Engineer: The binder covers a patch of strands and loops on a domain of human collagen XXI alpha-1. It is a nanobody, numbered sequentially rather than by an antibody scheme.

Target: GFDILLGLDVNKKVKKRIQLSPKKIKGYEVTSKVDLSELTSNVFPEGLPPSYVFVSTQRFKVKKIWDLWRILTIDGRPQIAVTLNGVDKILLFTTTSVINGSQVVTFANPQVKTLFDEGWHQIRLLVTEQDVTLYIDDQQIENKPLHPVLGILINGQTQIGKYSGKEETVQFDVQKLRIYCDP

Starting nanobody: EVQLVESGGGVVQPGGSLRLSCAASGFTFSNYALYWYRQAAGIERELIAAIYSGGSTYYVDSVKGRFTISRDNSENTMYLQMNSLRAEDTGLYYCARVEYKYVPGSYEYFDSWGQGTLVTVSS

In silico complex, binder last:
């Protein structure tokens, strides 16, 4: 698997820590002054497979639309994104598509609103070649179909915690941000 | 309103140098990555360099080592220093800002472009 927090050097860039448990899993308090960006070729040198699992644990107070995780093309367009829409209290998943270059899946089930209660929540996205399934706090919320995906271009940037469409850093807390390529 | 205005283009001999400027207004300059594109006659615009808000840069192979992108956030201006110019560098040079937002089921793109500044490399 890939630890995105490690790949973006979060432990070096974010100085404020959150004590989470006696098991010494520490969280990070990300401030707006930190830039959590890295070349995708340094984080995912072989790209991403068509099937993978995204797992994150975070809390936030942000009421705007922001990307928890995104992989951009060289010219700044999203190839992959996990987006938290604080205006409508929904989750969006963006990935590549053979049909139109990209596709956006909307998770608007009322249970998704729980993510926006300012508490700690785990998001898990199980991405297969045919569909994507959203889990929140170990509960399956919704399964949605995908068109066939393309591989990602690795010549742009991978980022966490950015307002949608901008390079401004979102203030949020994060404990875990990982990709699992094998079950 | 978002505005991007390029300047500094002109005619130079092969091996010469030019410095392009992109003056920006109407947005918080430091919150965006910025891009230089060029367009030769009859060809689509191509990305040649990028500078991200954190200061890291990207160059396509054909200009790497010869061109330097930079930004001055206090003057809301991006620059492209072009050295060792070649005939194939001739074209219109555009600066760009990419913006997008989610709408139900899709993205809307609000890319902003300058009018371009012409660079001609000829003897």
């Amino acid at each position: 698997g890939f630890d995105i927090l490690l790949g973006l050097d979060v432990n070096k860039k974010v100085k404020k820590r959150i004590q989470l448990s006696p098991k010494k899993i520490k969280g990070y308090e990300v401030t707006s002054k930190v830039d959590l960006s890295e070349l995708t070729s340094n984080v995912f040198p072989e790209g991403l497979p068509p099937s993978y699992v995204f797992v994150s644990t975070q809390r936030f107070k942000v009421k705007k639309i922001w990307d928890l995780w995104r992989i951009l093309t060289i010219d700044g367009r999203p190839q992959i994104a996990v987006t938290l829409n604080g205006v409508d209290k929904i989750l969006l998943f963006t990935t590549t598509s053979v049909i139109n270059g990209s596709q956006v899946v909307t998770f608007a089930n009322p249970q998704v609103k729980t993510l926006f209660d300012e508490g700690w929540h785990q998001i898990r996205l199980l991405v297969t070649e045919q569909d994507v399934t959203l889990y929140i706090d170990d509960q399956q919320i919704e399964n949605k179909p995908l068109h066939p995906v393309l591989g990602i271009l690795i010549n742009g940037q991978t980022q966490i915690g950015k307002y949608s469409g901008k390079e401004e850093t979102v203030q949020f807390d994060v404990q875990k941000l990982r990709i699992y390529c094998d079950p | 309103e978002v505005q991007l205005v390029e300047s500094g283009g002109g005619v130079v001999q092969p091996g010469g140098s030019l410095r392009l400027s992109c003056a920006a207004s109407g947005f918080t300059f430091s919150n965006y990555a910025l891009y230089w594109y060029r367009q030769a006659a009859g060809i689509e615009r191509e990305l040649i360099a990028a500078i991200y808000s954190g200061g890291s840069t990207y160059y396509v192979d054909s200009v790497k080592g010869r061109f330097t992108i930079s930004r001055d956030n206090s003057e809301n201006t991006m620059y492209l220093q072009m050295n060792s110019l070649r005939a194939e560098d001739t074209g219109l040079y555009y600066c760009a800002r990419v913006e997008y937002k989610y709408v139900p089921g899709s993205y809307e793109y609000f890319d902003s472009w300058g009018q371009g500044t012409l660079v001609t490399v000829s003897s």

Analyst: That patch mixes hydrophobic and charged side chains. Every structure and binding change here is computed, with no measurement to confirm it.

Engineer: How do Y32Q, A33K, Y107N and D111N fare together?

Analyst: Binder Y32 and A33 rest on target K166 and E167. Y107 meets target P78, T94 and V104, and D111 forms a salt bridge with target R77. Predicted binding is far weaker. No reliable pose emerges, so blaming the lost rings or salt bridge is only inference.

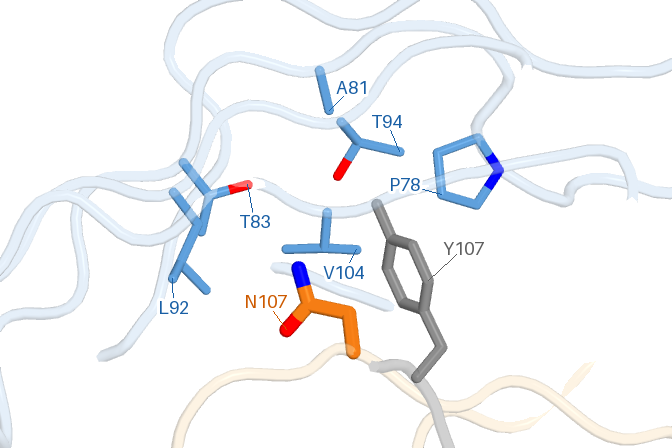
Y107N near target P78, T94 and V104, with the old side chain gray, the new one orange and target residues blue. Only one of the repeated predictions is pictured each time, with dashes for its possible hydrogen bonds; only those that persist from model to model count as bonds in the text.

Engineer: What about N31S, A33T, S106T and Y109T on the starting design?

Analyst: N31 hydrogen-bonds to target E167 and E168, A33 touches target E167, S106 grazes target V104, and Y109 leans on target R77. This mutant is a better predicted binder and becomes the current lead. S31 gives up its bonds, but T33 bonds to target E167, T109 keeps its contact, and binder G105 gains a backbone bond to target V104. The new bonds may explain the gain, though no mutation is isolated.

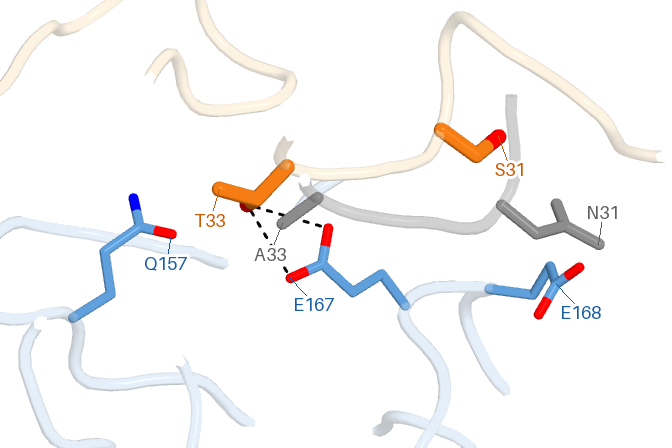
N31S and A33T beside target Q157, E167 and E168.

Engineer: And S31Y, Y52M and G105R?

Analyst: S31 brushes target E167, Y52 lies against target L39 and Q157, and G105 has that backbone bond. Predicted binding is essentially unchanged, so the current lead stays. Y31 gains contacts with target E167 and E168, M52 loses target L39, and R105 keeps the bond. Gains and losses may cancel.

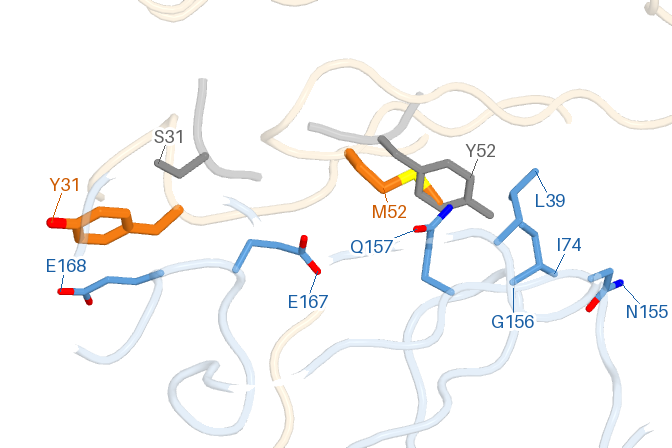
Y52M and S31Y with target L39, Q157, E167 and E168.

Engineer: What happens with G105M, Y107V, T109W and D111W?

Analyst: G105 bonds to target V104, while the other three surround target R77, with Y107 also on target P78. The predicted effect is strongly negative. Without a dependable pose, I can only suggest that removing a ring and a salt bridge while adding bulky tryptophans spoils the fit.

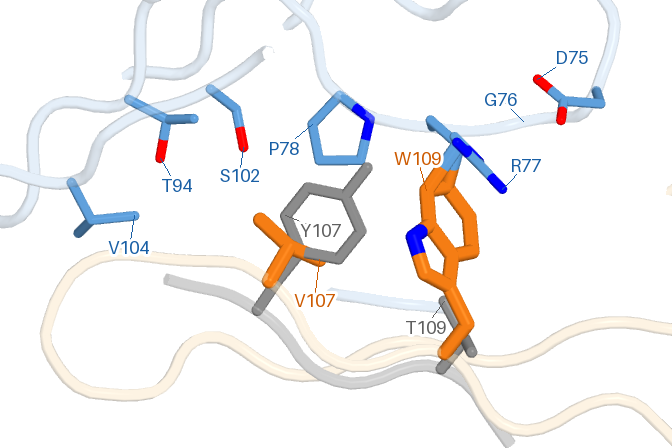
Y107V and T109W near target R77 and P78.

Engineer: How about T33S, G54S, S56R and S112V?

Analyst: T33 hydrogen-bonds to target E167, G54 just reaches target D35, and neither serine has a lasting contact. Predicted binding is stronger, and all four mutations enter the current lead. S33 still bonds to target E167, while R56 forms a salt bridge with target E38 and rests on target L39. S54 makes only light contact, and V112 none that persists. The added reach at 56 may help, but the credit belongs to the group.

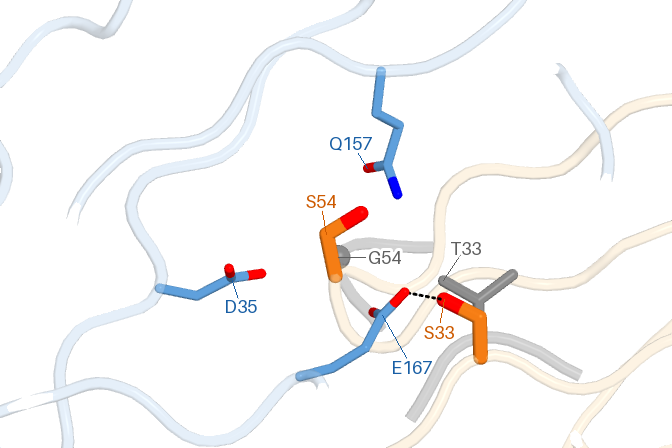
T33S and G54S with target D35, Q157 and E167.

Engineer: What does Y107I do alone?

Analyst: The tyrosine lies across target R77, P78 and S102. The mutant is a poorer predicted binder and is set aside. Isoleucine touches target P78 and T94 but misses the arginine. A broad, flat ring probably covers this surface better than a short branched chain.

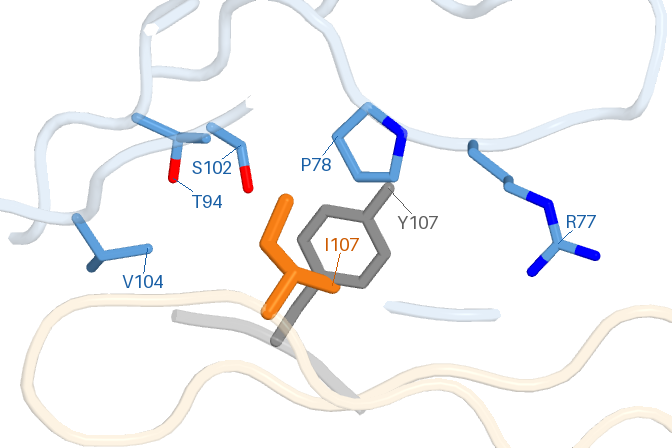
Y107I among target R77, P78, T94 and S102.

Engineer: And R56T?

Analyst: R56 pairs with target E38 and touches target L39. The predicted effect is positive, so T56 joins the current lead. Threonine keeps the leucine contact without the salt bridge, and binder Y32 gains a hydrogen bond to target E168. Perhaps that bridge does not repay the cost of immobilizing a long side chain and stripping away its water.

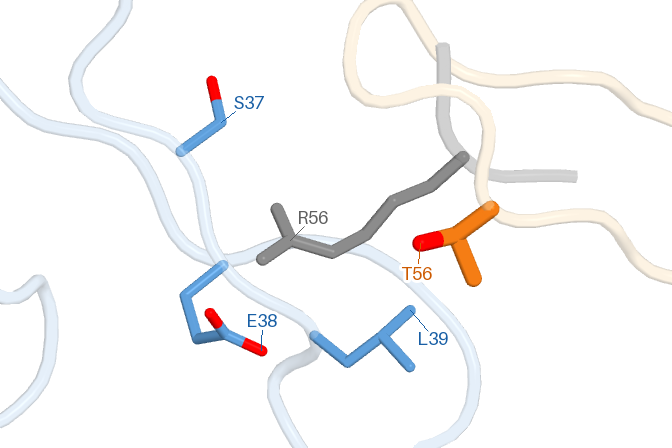
R56T beside target S37, E38 and L39.

Engineer: What follows from Y32E, S33R and Y100W?

Analyst: Y32 lies along target K166 to E168, S33 bonds to target Q157 and E167, and Y100 meets target P78 and G165. Predicted binding is much weaker. E32 sits near target E168, and R33 near target R70, both pairings of like charges. Repulsion may outweigh R33's new salt bridge to target E167 and W100's wider contacts, though the causes cannot be separated.

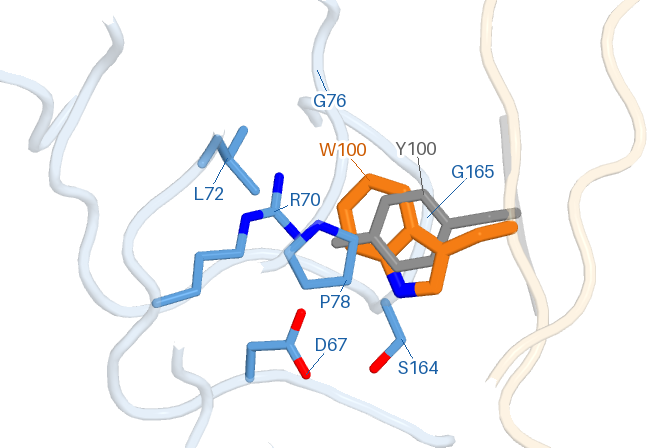
Y100W among target R70, L72, P78 and G165.

Engineer: What about G105Y with Y107Q?

Analyst: G105 bonds to the backbone of target V104, and Y107 covers target R77 and P78. This is a far poorer predicted binder, with no trustworthy pose. Losing the ring at 107 is a plausible cause, given Y107I, but the new tyrosine could contribute.

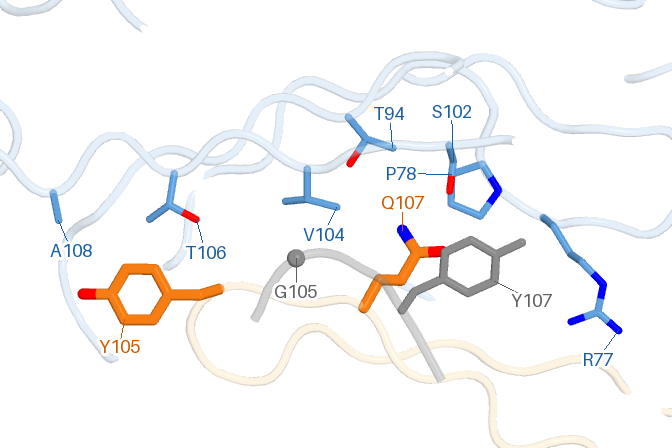
Y107Q and G105Y near target R77, P78 and V104.

Engineer: How do T56H, V98K and V112L fare?

Analyst: T56 touches target L39, V98 sits against target G76 and R77, and V112 has no stable partner. The predicted effect is neutral, and the current lead stands. H56 adds a hydrogen bond to target E38. K98 bonds to the backbone of target D75 but approaches the positive target R77, which may offset the benefit.

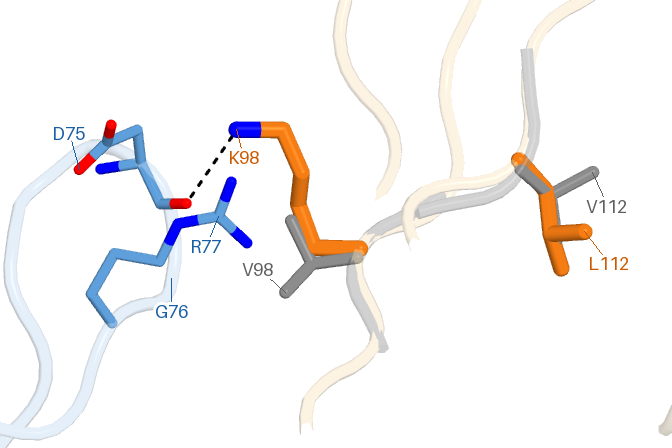
V98K and V112L, shown with target D75, G76 and R77.

Engineer: And T56S, V98K and V103I?

Analyst: T56 and V98 start with those same contacts, and V103 has no steady one. Predicted binding is slightly stronger, making this the current lead. S56 retains target L39, K98 makes the same trade as before, and I103 finds no lasting partner. Binder S53 gains hydrogen bonds to target S37 and Q157, so CDR2 may settle a little better.

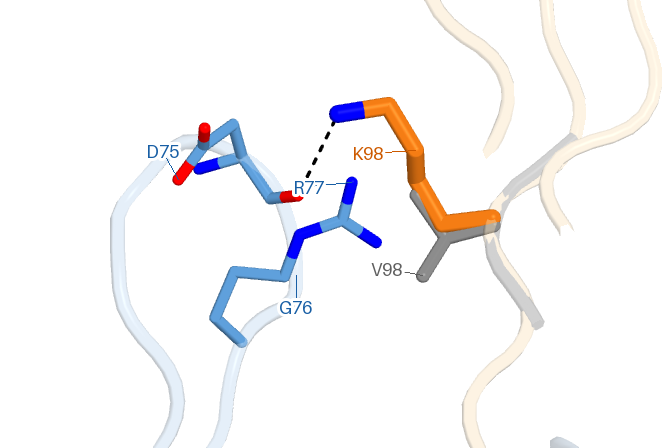
V98K beside target D75, G76 and R77.

Engineer: What do S56Y and V112S do?

Analyst: S56 rests on target L39, while V112 lacks a persistent contact. Predicted binding is about the same, and neither mutation is kept. Y56 adds a hydrogen bond to target E38, but binder S53 and S54 lose bonds to target Q157, possibly an even exchange.

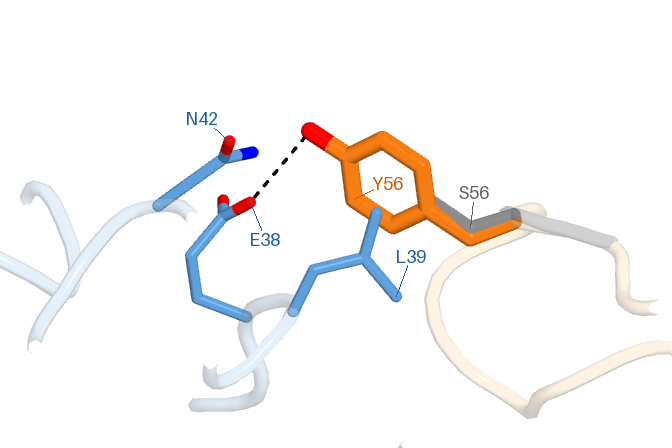
S56Y with target E38, L39 and N42.

Engineer: What about S33Y?

Analyst: S33 hydrogen-bonds to target Q157 and E167. The predicted effect is sharply negative, and the mutant has no credible placement. Since alanine, threonine and serine all fit here, the ring is probably too large.

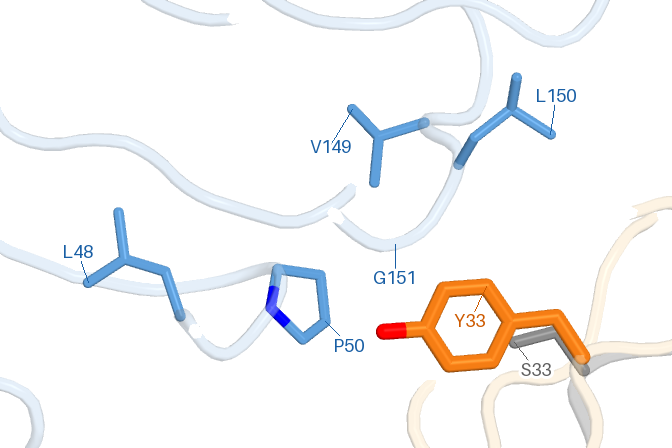
S33Y near target L48, P50 and L150, with the old binder laid onto the new pose.

Engineer: And G105H?

Analyst: G105 pairs backbone to backbone with target V104. The mutant is a comparable predicted binder and is not carried forward. Histidine keeps the bond, as arginine does, which suggests that this contact does not require glycine.

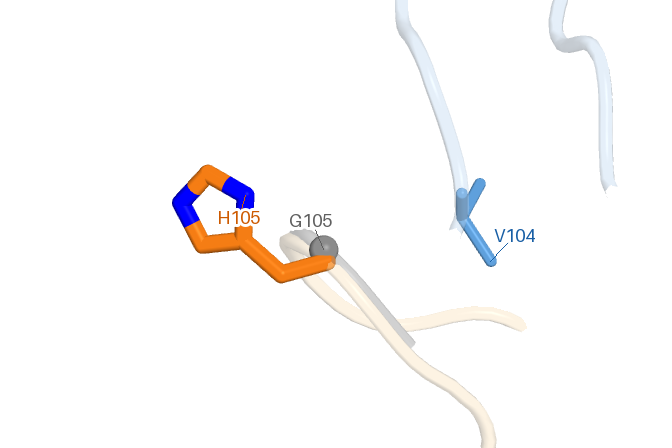
G105H beside target V104.

Engineer: Which design is best overall?

Analyst: The current lead, a far better predicted binder than the start, with a confidently modelled interface. It carries N31S, A33S, G54S, V98K, V103I, S106T, Y109T and S112V, with position 56 back at serine.

Final nanobody: EVQLVESGGGVVQPGGSLRLSCAASGFTFSSYSLYWYRQAAGIERELIAAIYSSGSTYYVDSVKGRFTISRDNSENTMYLQMNSLRAEDTGLYYCARKEYKYIPGTYETFDVWGQGTLVTVSS

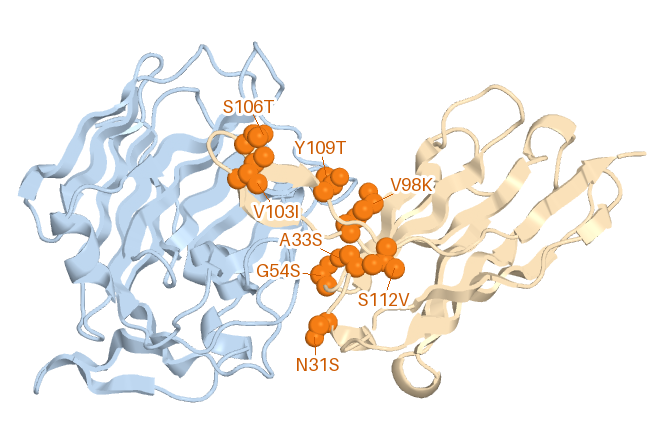
The final complex, with the target pale blue, the binder pale orange and side chains that differ from the start as orange spheres.

Engineer: What does this target want from a binder?

Analyst: The predictions most clearly favor a small hydrogen-bonding residue at binder position 33, facing target E167, and tyrosine at 107, over target R77 and P78. At 56, serine or threonine against target L39 is enough, while 105 works through its backbone and accepts histidine.

Less directly, they support keeping binder Y32 and Y100 along the target's G165 to E168 loop, Y102 on target L92 and V104, small polar residues at 53 and 54 near target Q157, and an acid at 111 for target R77. None of these is tested alone. They argue against bulk at 33, losing the ring at 107 and, more tentatively, like charges beside target E168 or R70.